Nanobody design against bacterial riboflavin synthase

A tyrosine stood out in the middle of this site on bacterial riboflavin synthase, on a strand surface it shared with a phenylalanine and several isoleucines, with acidic residues around the edge. The binder was a nanobody (VHH) of 119 residues. Nothing was measured in the laboratory: all structures and binding effects are computational predictions.

Target sequence: MDKIFTGVVQGTALILKIEENNDHLIHIVQFPEELLTGLAIGDSVSYNGCCLTVAAIDNSHVGFYLFTDTLLKTALGRLAAGDKVNIERVAA

Starting nanobody: QVQLQESGGGLVQAGGSLRLSCAASGSTSNIVMMGWYRQAPGKLRELVAAIVGNVEIHYADSVKGRFTISRDNAKNTVYLQMNSLKAEDTAVYYCNATSFRTSDFNHYWGQGTQVTVSS

The predicted pose of the binder on its target:
């Protein structure tokens, strides 16, 4: 087992845009620098307490897909552009 | 720009199997999601299966356990293996790809391939 010591990095991020589709939402979220270091597509993050996968990264803008199952089980569907979200992730 | 080419549709008896393929070409390095939608006559287009960020797989409840989505990254091709087909699976199946660049999402669609399940 080659586990490296990891800490939890947390902070807030700003929702820049929400794209609405029939069966999912896509959030584009601006992450502060401390949350971006070492972040990769495919990583899991806590997004207001819900585990989401990082779908896209372009500079400080991070994309997330919120599928119907997630939207039914959480309050994430009530979020809007301009809202802030709590982010928690494992840092290398 | 991304171009999508679908194949593999056809006529099959209930309980049978089909495998759909969708090859992406063009500016494929920014594709962050590929998936399959379907639309039956008189119904809304619905998401069937998707691969997001090359790791997260999502299925519609109606197909879980029967359909499997997979991707061959070397060929930029996504597959939909459809087993235990039912009459209600009859639809036009569309490949979809989504790219992320300049902090925006762009969506691309294939032409669709007909799947007909006879009882």
């Amino acid at each position: 087992m080659d586990k490296i010591f990891t800490g939890v990095v947390q902070g807030t991020a700003l929702i820049l845009k929400i794209e609405e589709n029939n069966d999912h939402l896509i959030h584009i979220v601006q992450f502060p620098e401390e949350l971006l270091t070492g972040l990769a597509i495919g990583d899991s993050v806590s997004y207001n307490g819900c585990c989401l996968t990082v779908a896209a990264i372009d500079n400080s803008h991070v994309g997330f897909y919120l599928f119907t199952d997630t939207l039914l089980k959480t309050a994430l569907g009530r979020l809007a552009a301009g809202d802030k979200v709590n982010i928690e992730r494992v840092a290398a | 720009q991304v171009q999508l080419q679908e194949s593999g549709g056809g006529l099959v008896q209930a309980g049978g199997s089909l495998r759909l393929s969708c090859a992406a070409s063009g500016s494929t390095s920014n594709i962050v999601m590929m998936g399959w939608y379907r639309q039956a006559p008189g119904k809304l287009r619905e998401l069937v299966a998707a691969i997001v960020g090359n790791v997260e797989i999502h299925y519609a409840d109606s197909v879980k356990g029967r359909f499997t989505i997979s991707r061959d990254n070397a060929k930029n091709t996504v597959y939909l293996q459809m087993n235990s087909l039912k009459a209600e699976d009859t639809a036009v199946y569309y490949c979809n790809a989504t790219s992320f660049r300049t902090s925006d999402f762009n969506h691309y669609w294939g032409q669709g391939t007909q799947v007909t399940v006879s009882s």

Residues are numbered sequentially along each chain, without an antibody numbering scheme. At the start, the binder's CDR1 rested on target A56 and Y65, while CDR2 and framework residue L47 gathered around target F67. CDR3 reached across target I26 and I28 and made polar contacts with target K17, E19, D58 and H61. Each step was made on the best design so far and compared with it.

Step 1. F100->A + R101->K rendered the binder less potent in predicted binding. In CDR3, F100 had lain against target I28, A56, I57, D58 and H61, whereas alanine only grazed A56. Binder S103 also lost its backbone hydrogen bond to target D58, and binder D104 its salt bridge to target K17. Position 101 stayed marginal, so the missing ring was the likelier cause. The pair was dropped.

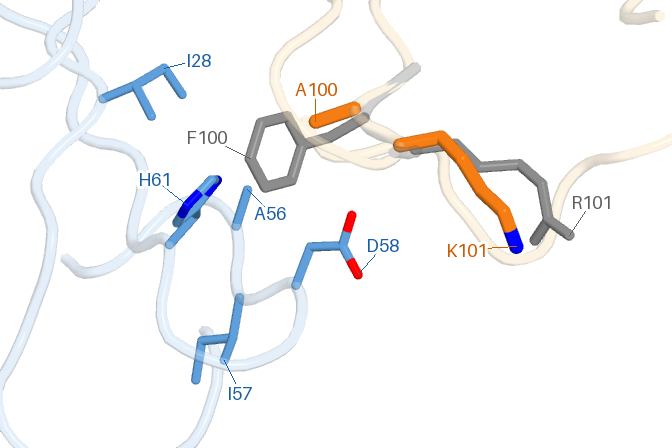
F100->A + R101->K beside target I28, A56, I57, D58 and H61, with old side chains in gray, new ones in orange and target residues in blue. Only one of the repeated predictions is pictured each time, with dashes for its possible hydrogen bonds; the text goes by what most predictions agree on, which may be fewer bonds.

Step 2. H58->Y + R101->N was likely a wash for predicted binding. Tyrosine at CDR2 position 58 lay against target F67 as histidine had, exchanging one flat ring for another. Asparagine at 101 brushed target D58 as lightly as arginine had, suggesting that the positive charge had contributed little. The starting design remained the best so far.

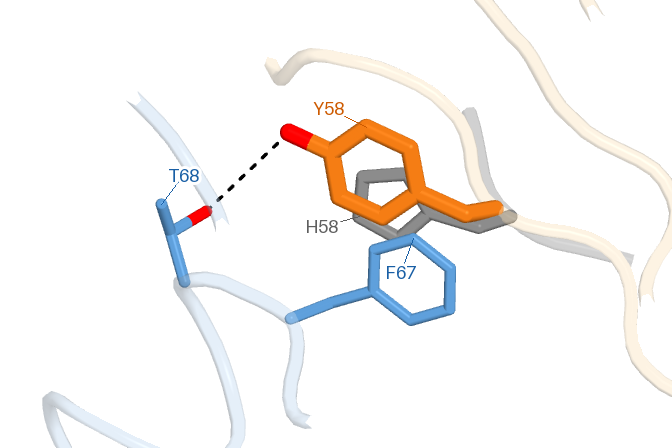
Binder H58->Y near target F67 and T68.

Step 3. For D104->H, the computed binding verdict was steady. The CDR3 aspartate had formed a salt bridge with target K17, and histidine found no lasting contact. That bridge therefore seemed dispensable, as exposed ion pairs often are when water competes for both charges. The change was not kept.

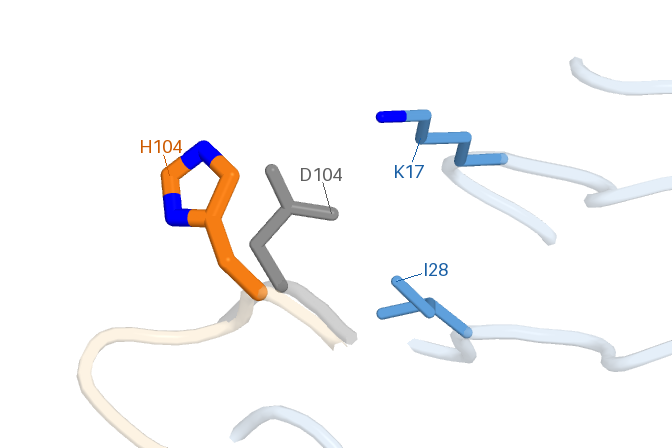
Binder D104->H near target K17 and I28.

Step 4. E56->Q + D104->E yielded a binder predicted to grip the target more firmly. At CDR2 position 56, glutamine kept the glutamate's contact with target T53 and also reached F67. A neutral amide may sit more easily beside that ring than a carboxylate. Glutamate at 104 gave up the bridge to target K17 and gained nothing steady. Neither change was tested alone, and both were carried forward.

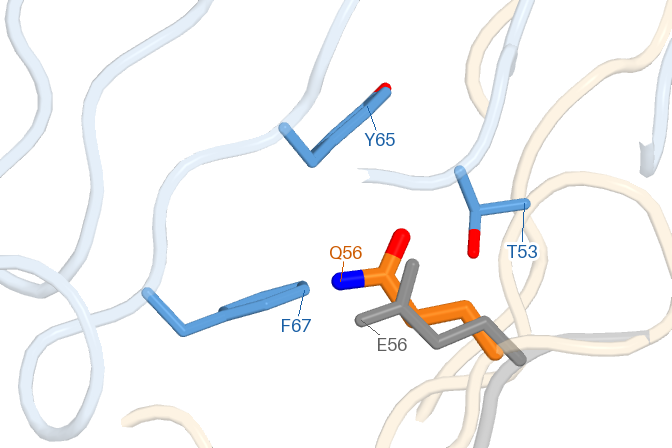
Binder E56->Q with target T53, Y65 and F67.

Step 5. With V52->T, the modelled interaction suffered. This CDR2 valine had nestled against target A55, Y65 and F67; threonine kept the aromatic contacts but lost A55. The two side chains are nearly the same shape, so the likely cost was placing a hydroxyl in a nonpolar spot without a hydrogen-bond partner. Valine stayed.

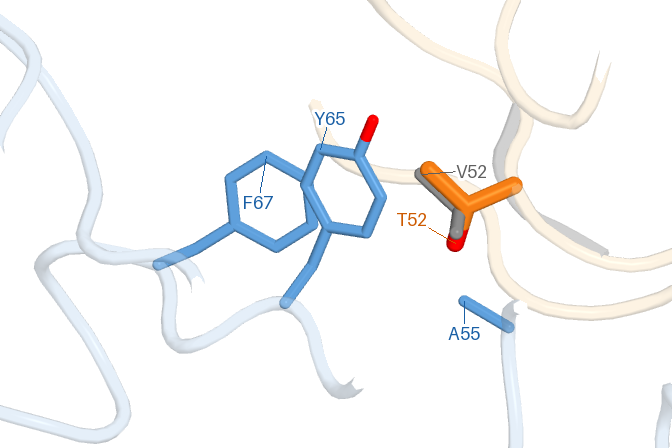
Binder V52->T among target A55, Y65 and F67.

Step 6. M33->G + S103->G left the nanobody an equally good binder by prediction. Glycine in CDR1 gave up the methionine's contact with target Y65. Glycine at CDR3 position 103 lost the serine's hydrogen bond and packing with target H61 but kept the backbone bond to D58, while binder F105 picked up target G63. Neither lost side chain appeared essential, and the pair was not adopted.

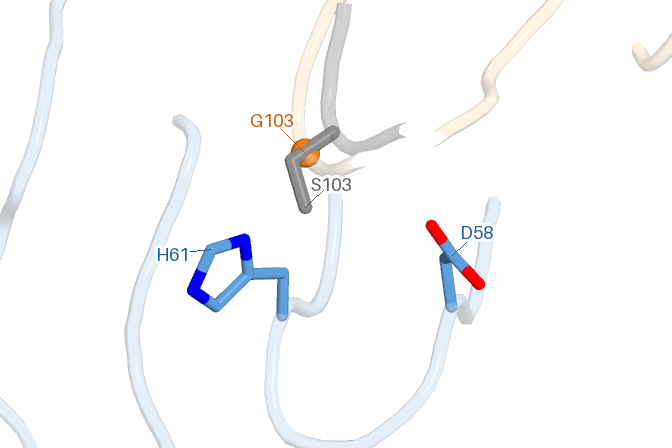
Binder S103->G beside target D58 and H61.

Step 7. V32->I + F105->W made the binder less potent in the predictions. Isoleucine in CDR1 added target Y65 to the existing A56 contact. In CDR3, tryptophan stayed on target I26 and I28 but traded Y65 for E19 and G63. Binder S103 gained a backbone bond to target K17, and binder F100 slipped off target I57. The extra bulk may have displaced the loop, but neither change could be singled out. Both were discarded.

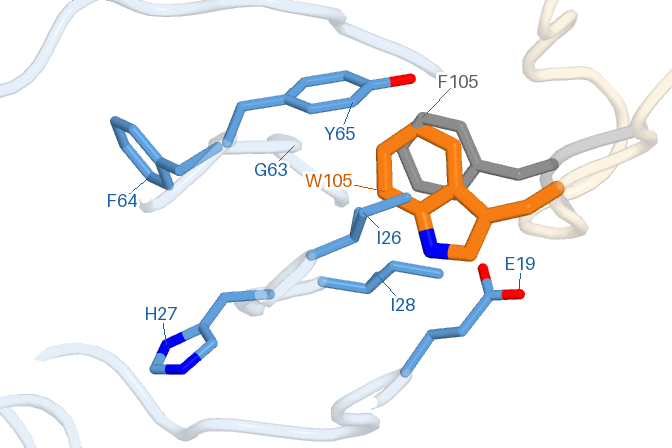
Binder F105->W with target E19, I26, I28, G63 and Y65.

Step 8. F100->A + R101->E was likely a setback for predicted binding. Alanine again kept only a faint touch on target A56, and glutamate at 101 made no stable contact. New contacts from binder V32, A50 and T98, to target A55, F67 and Y65 respectively, did not compensate. Alanine at 100 had now fared worse with either charge next to it, which pointed to the lost phenylalanine. The pair was rejected.

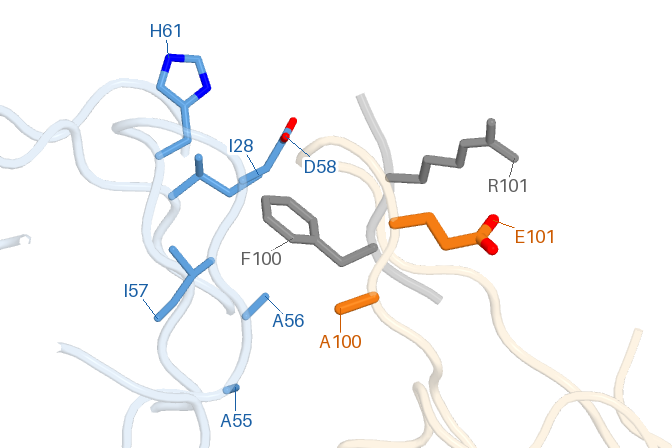
Binder F100->A + R101->E near target I28, A56, I57, D58 and H61.

Step 9. The predicted binding verdict on H58->Y + F105->V was steady. Tyrosine at 58 again rested on target F67. Valine at 105 held target I26 and I28, exchanging Y65 for E19, so a small hydrophobic side chain seemed enough for the isoleucine patch. Binder F100 lost target I57 here too, making that loss a poor explanation for step 7. Neither change was kept.

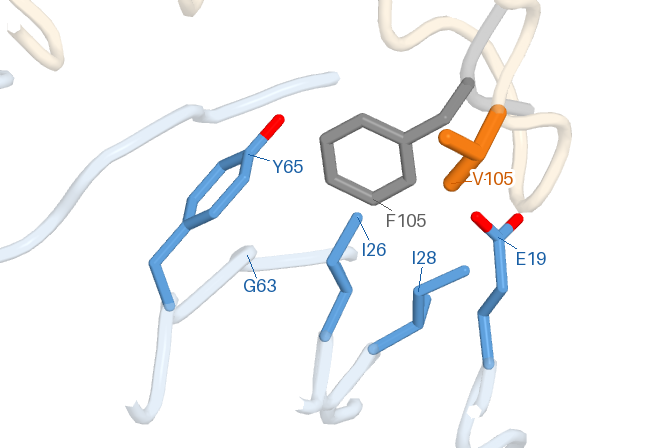
Binder F105->V with target E19, I26, I28 and Y65.

Step 10. T98->V gave a binder expected to grip the target just as firmly. Threonine at this CDR3 position had only skimmed target Y65, and the similarly shaped valine did the same. The threonine hydroxyl apparently added little, and a methyl in its place offered nothing more. Threonine was retained.

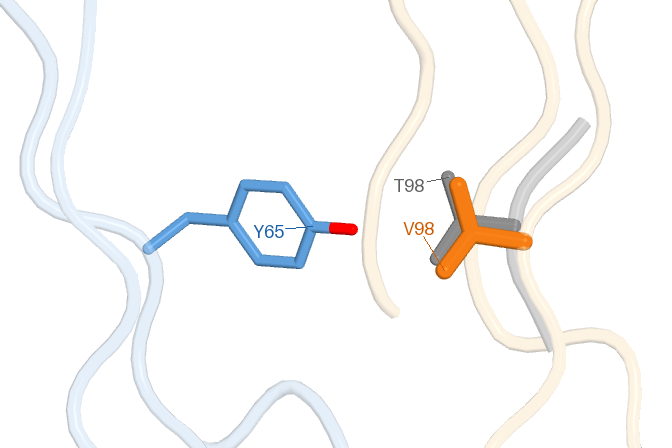
Binder T98->V beside target Y65.

Step 11. Under H58->F + F100->K, the predicted interaction suffered. Phenylalanine at 58 kept target F67 and added D69, but lysine at 100 held only target A56. Binder S103 lost its bonds to target D58 and H61, and new CDR2 contacts did not make up the difference. A flexible, charged chain was probably a poor substitute for the ring at 100, even near an aspartate. The pair was set aside.

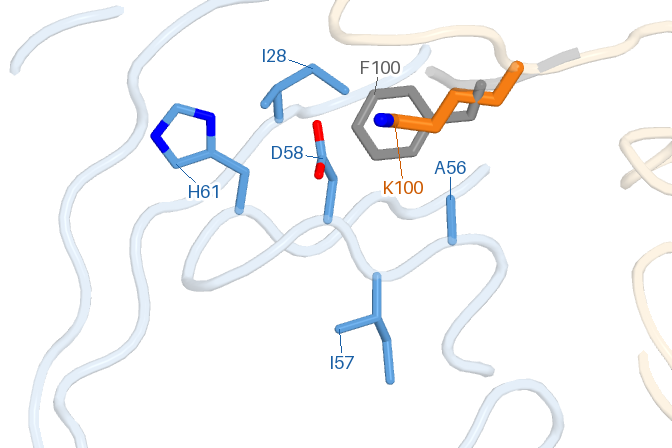
Binder F100->K near target I28, A56, I57, D58 and H61.

Step 12. F105->Y left the nanobody an equally good binder in the model. Tyrosine covered target I26, I28 and Y65 just as phenylalanine had. The ring presumably did the work, with the added hydroxyl tolerated but finding no partner on the target. Phenylalanine stayed.

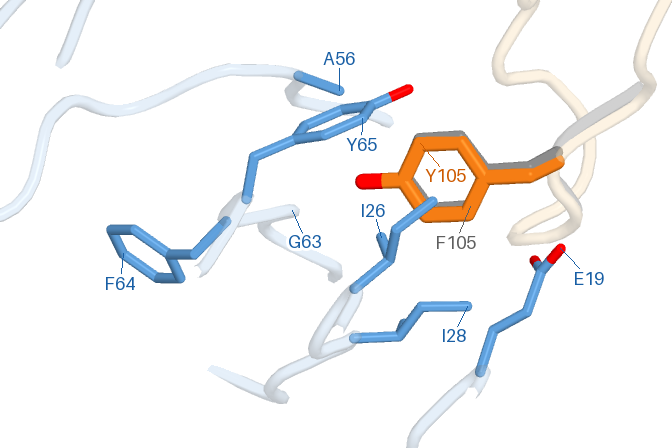
Binder F105->Y with target I26, I28 and Y65.

Step 13. F105->Q rendered the binder less potent, as computed. Glutamine kept target I26 and hydrogen-bonded to Y65 but lost I28. Elsewhere, binder V55 and F100 left target G42 and I57, while binder A50 gained target F67 and binder Q56 bonded to the Y65 backbone. Since valine and tyrosine had been tolerated, nonpolar cover for the isoleucines seemed worth more than the new bonds. The change was dropped.

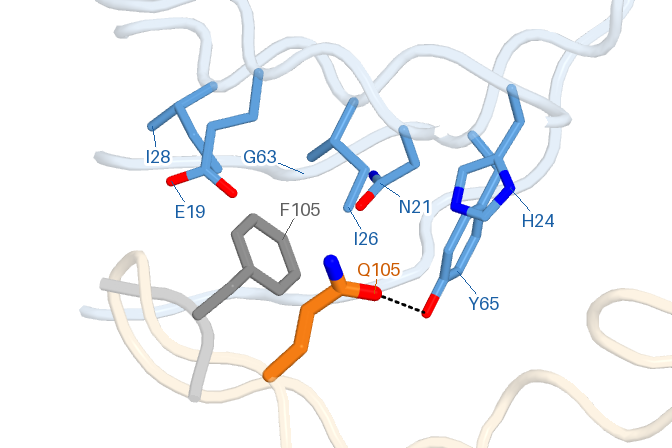
Binder F105->Q near target I26, I28 and Y65.

Step 14. V52->E was likely a major setback for predicted binding. Valine had fitted against target A55, Y65 and F67, but with glutamate the complex could not be modelled reliably, so no new contacts could be read. Burying a longer, charged side chain there would plausibly cost far more than the hydroxyl of step 5. Valine was retained.

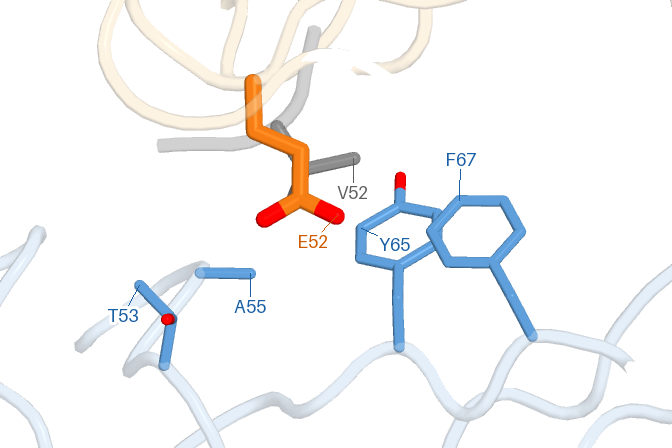
Binder V52->E, in an uncertain placement, near target A55, Y65 and F67.

Step 15. For T98->D, the computed binding verdict was greatly improved. Where threonine had merely grazed target Y65, aspartate pressed against it and formed a hydrogen bond, and binder F105 gained target G63. A carboxylate is a strong acceptor for a tyrosine hydroxyl, which could explain why it helped where valine had made no difference. This single change was carried forward.

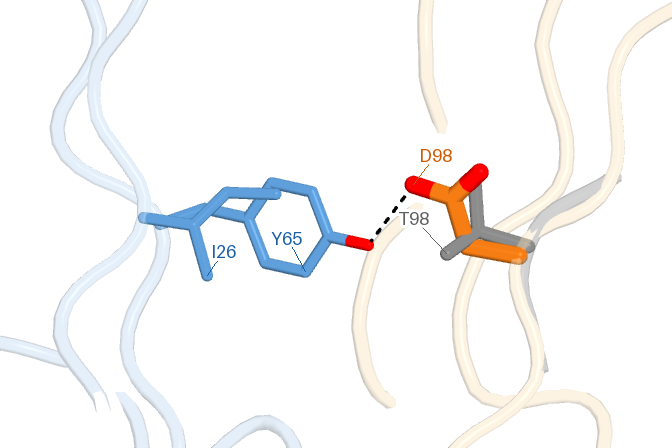
Binder T98->D with target I26 and Y65.

Step 16. A50->Y + R101->L produced a binder predicted to grip the target far less firmly. In CDR2, tyrosine kept the alanine's contact with target F67 and added packing and a hydrogen bond with H24. Binder Y37 bonded to target D23, but binder L47 lost its backbone bond there, and binder V52 and Q56 lost target F67 and T53 respectively. With position 101 still marginal, the large ring had probably wedged the surfaces apart. Both changes were discarded.

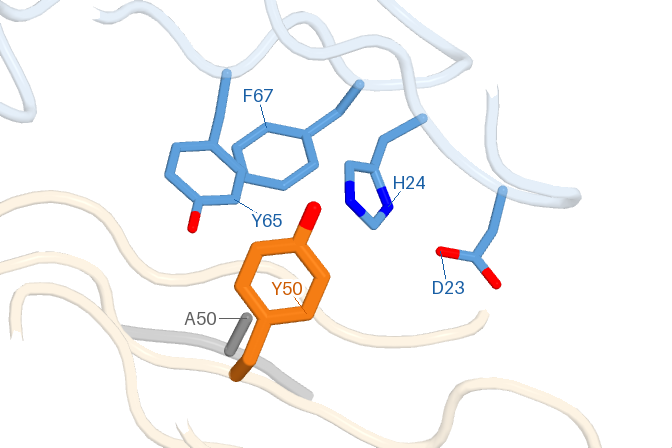
Binder A50->Y among target D23, H24, Y65 and F67.

Step 17. With G53->A + T102->H, the predicted interaction benefited. Glycine in CDR2 had lightly touched target I41 and G42, and alanine extended that light contact to target T53, V54 and A55. Histidine at CDR3 position 102 preserved the backbone bond to target D58, while binder F100 lost target H61. The new methyl may have filled a small gap or steadied the loop, though its share was not isolated. Both changes were carried forward.

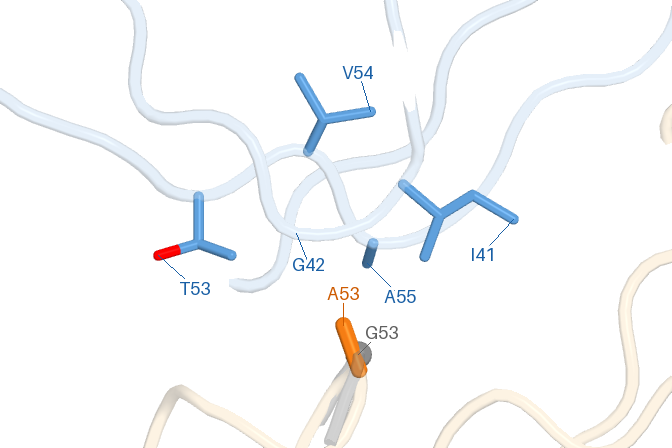
Binder G53->A near target I41, G42, T53, V54 and A55.

Step 18. F100->I + F105->R left the nanobody a weaker binder by prediction. Isoleucine reached only target A56, losing I28, I57 and D58. Arginine kept target I26 and gained a salt bridge to E19 and hydrogen bonds to N21 and H24, but left I28, G63 and Y65. Binder S103 and H107 lost bonds to target D58 and E19 respectively. The new contacts apparently could not repay the lost aromatic packing, and the pair was rejected.

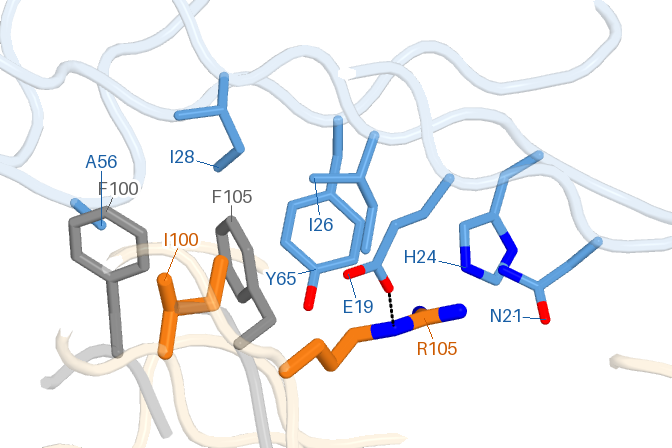
Binder F100->I + F105->R with target E19, N21, H24, I26, I28 and A56.

Step 19. Q56->E + H102->R made the binder neither more nor less potent in predicted binding. Glutamate lost target F67 but gained a hydrogen bond to T53, and arginine kept the backbone bond to target D58. Restoring glutamate at no net cost left the source of the gain in step 4 uncertain. Neither change was adopted.

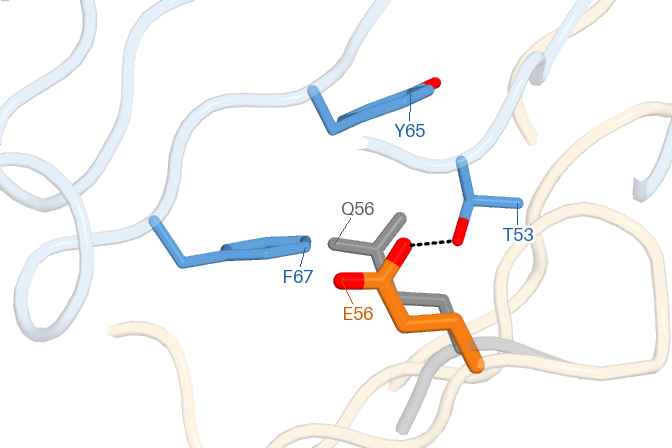
Binder Q56->E beside target T53, Y65 and F67.

The best design overall came from step 17 and carried G53->A + E56->Q + T98->D + T102->H + D104->E. It was predicted to bind far better than the start, with a confidently modelled interface.

Final nanobody: QVQLQESGGGLVQAGGSLRLSCAASGSTSNIVMMGWYRQAPGKLRELVAAIVANVQIHYADSVKGRFTISRDNAKNTVYLQMNSLKAEDTAVYYCNADSFRHSEFNHYWGQGTQVTVSS

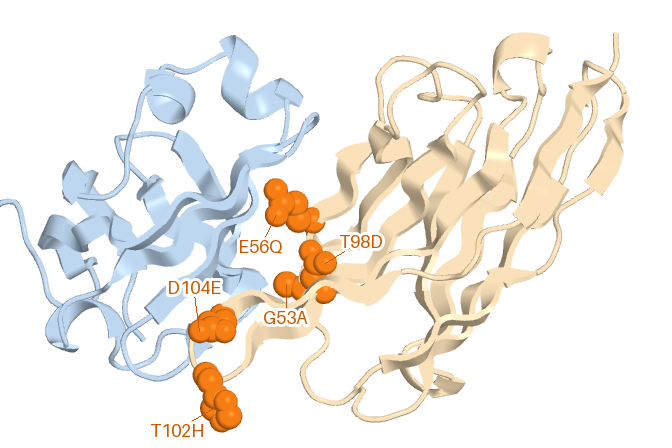
The final complex, with the target in pale blue, the binder in pale orange and side chains that differ from the start as orange spheres.

On this target, the predictions favored nonpolar cover of the strand surface together with a well-placed acceptor for target Y65. Aspartate at binder position 98 supplied that acceptor and gave the only gain traceable to a single change. Position 52 called for a compact hydrophobe, valine, against target A55, Y65 and F67. Position 100 did best with phenylalanine spanning target I28 and A56 through D58, since every variant replacing it fared worse, although each included another change. Position 105 favored a hydrophobic side chain of moderate size over target I26 and I28, with phenylalanine, tyrosine and valine all acceptable.

Around that core, the predictions favored small residues at binder positions 50 and 53, and accepted histidine or tyrosine at 58 against target F67. Binder positions 102 and 103 held target D58 through their backbones and tolerated different side chains, while 101 and 104 showed no clear preference. The changes to avoid were polar or charged side chains at 52, loss of the ring at 100, glutamine at 105, and probably bulk at 50 and tryptophan or arginine at 105. Extra hydrogen bonds and salt bridges did not rescue predicted binding when the hydrophobic packing was given up.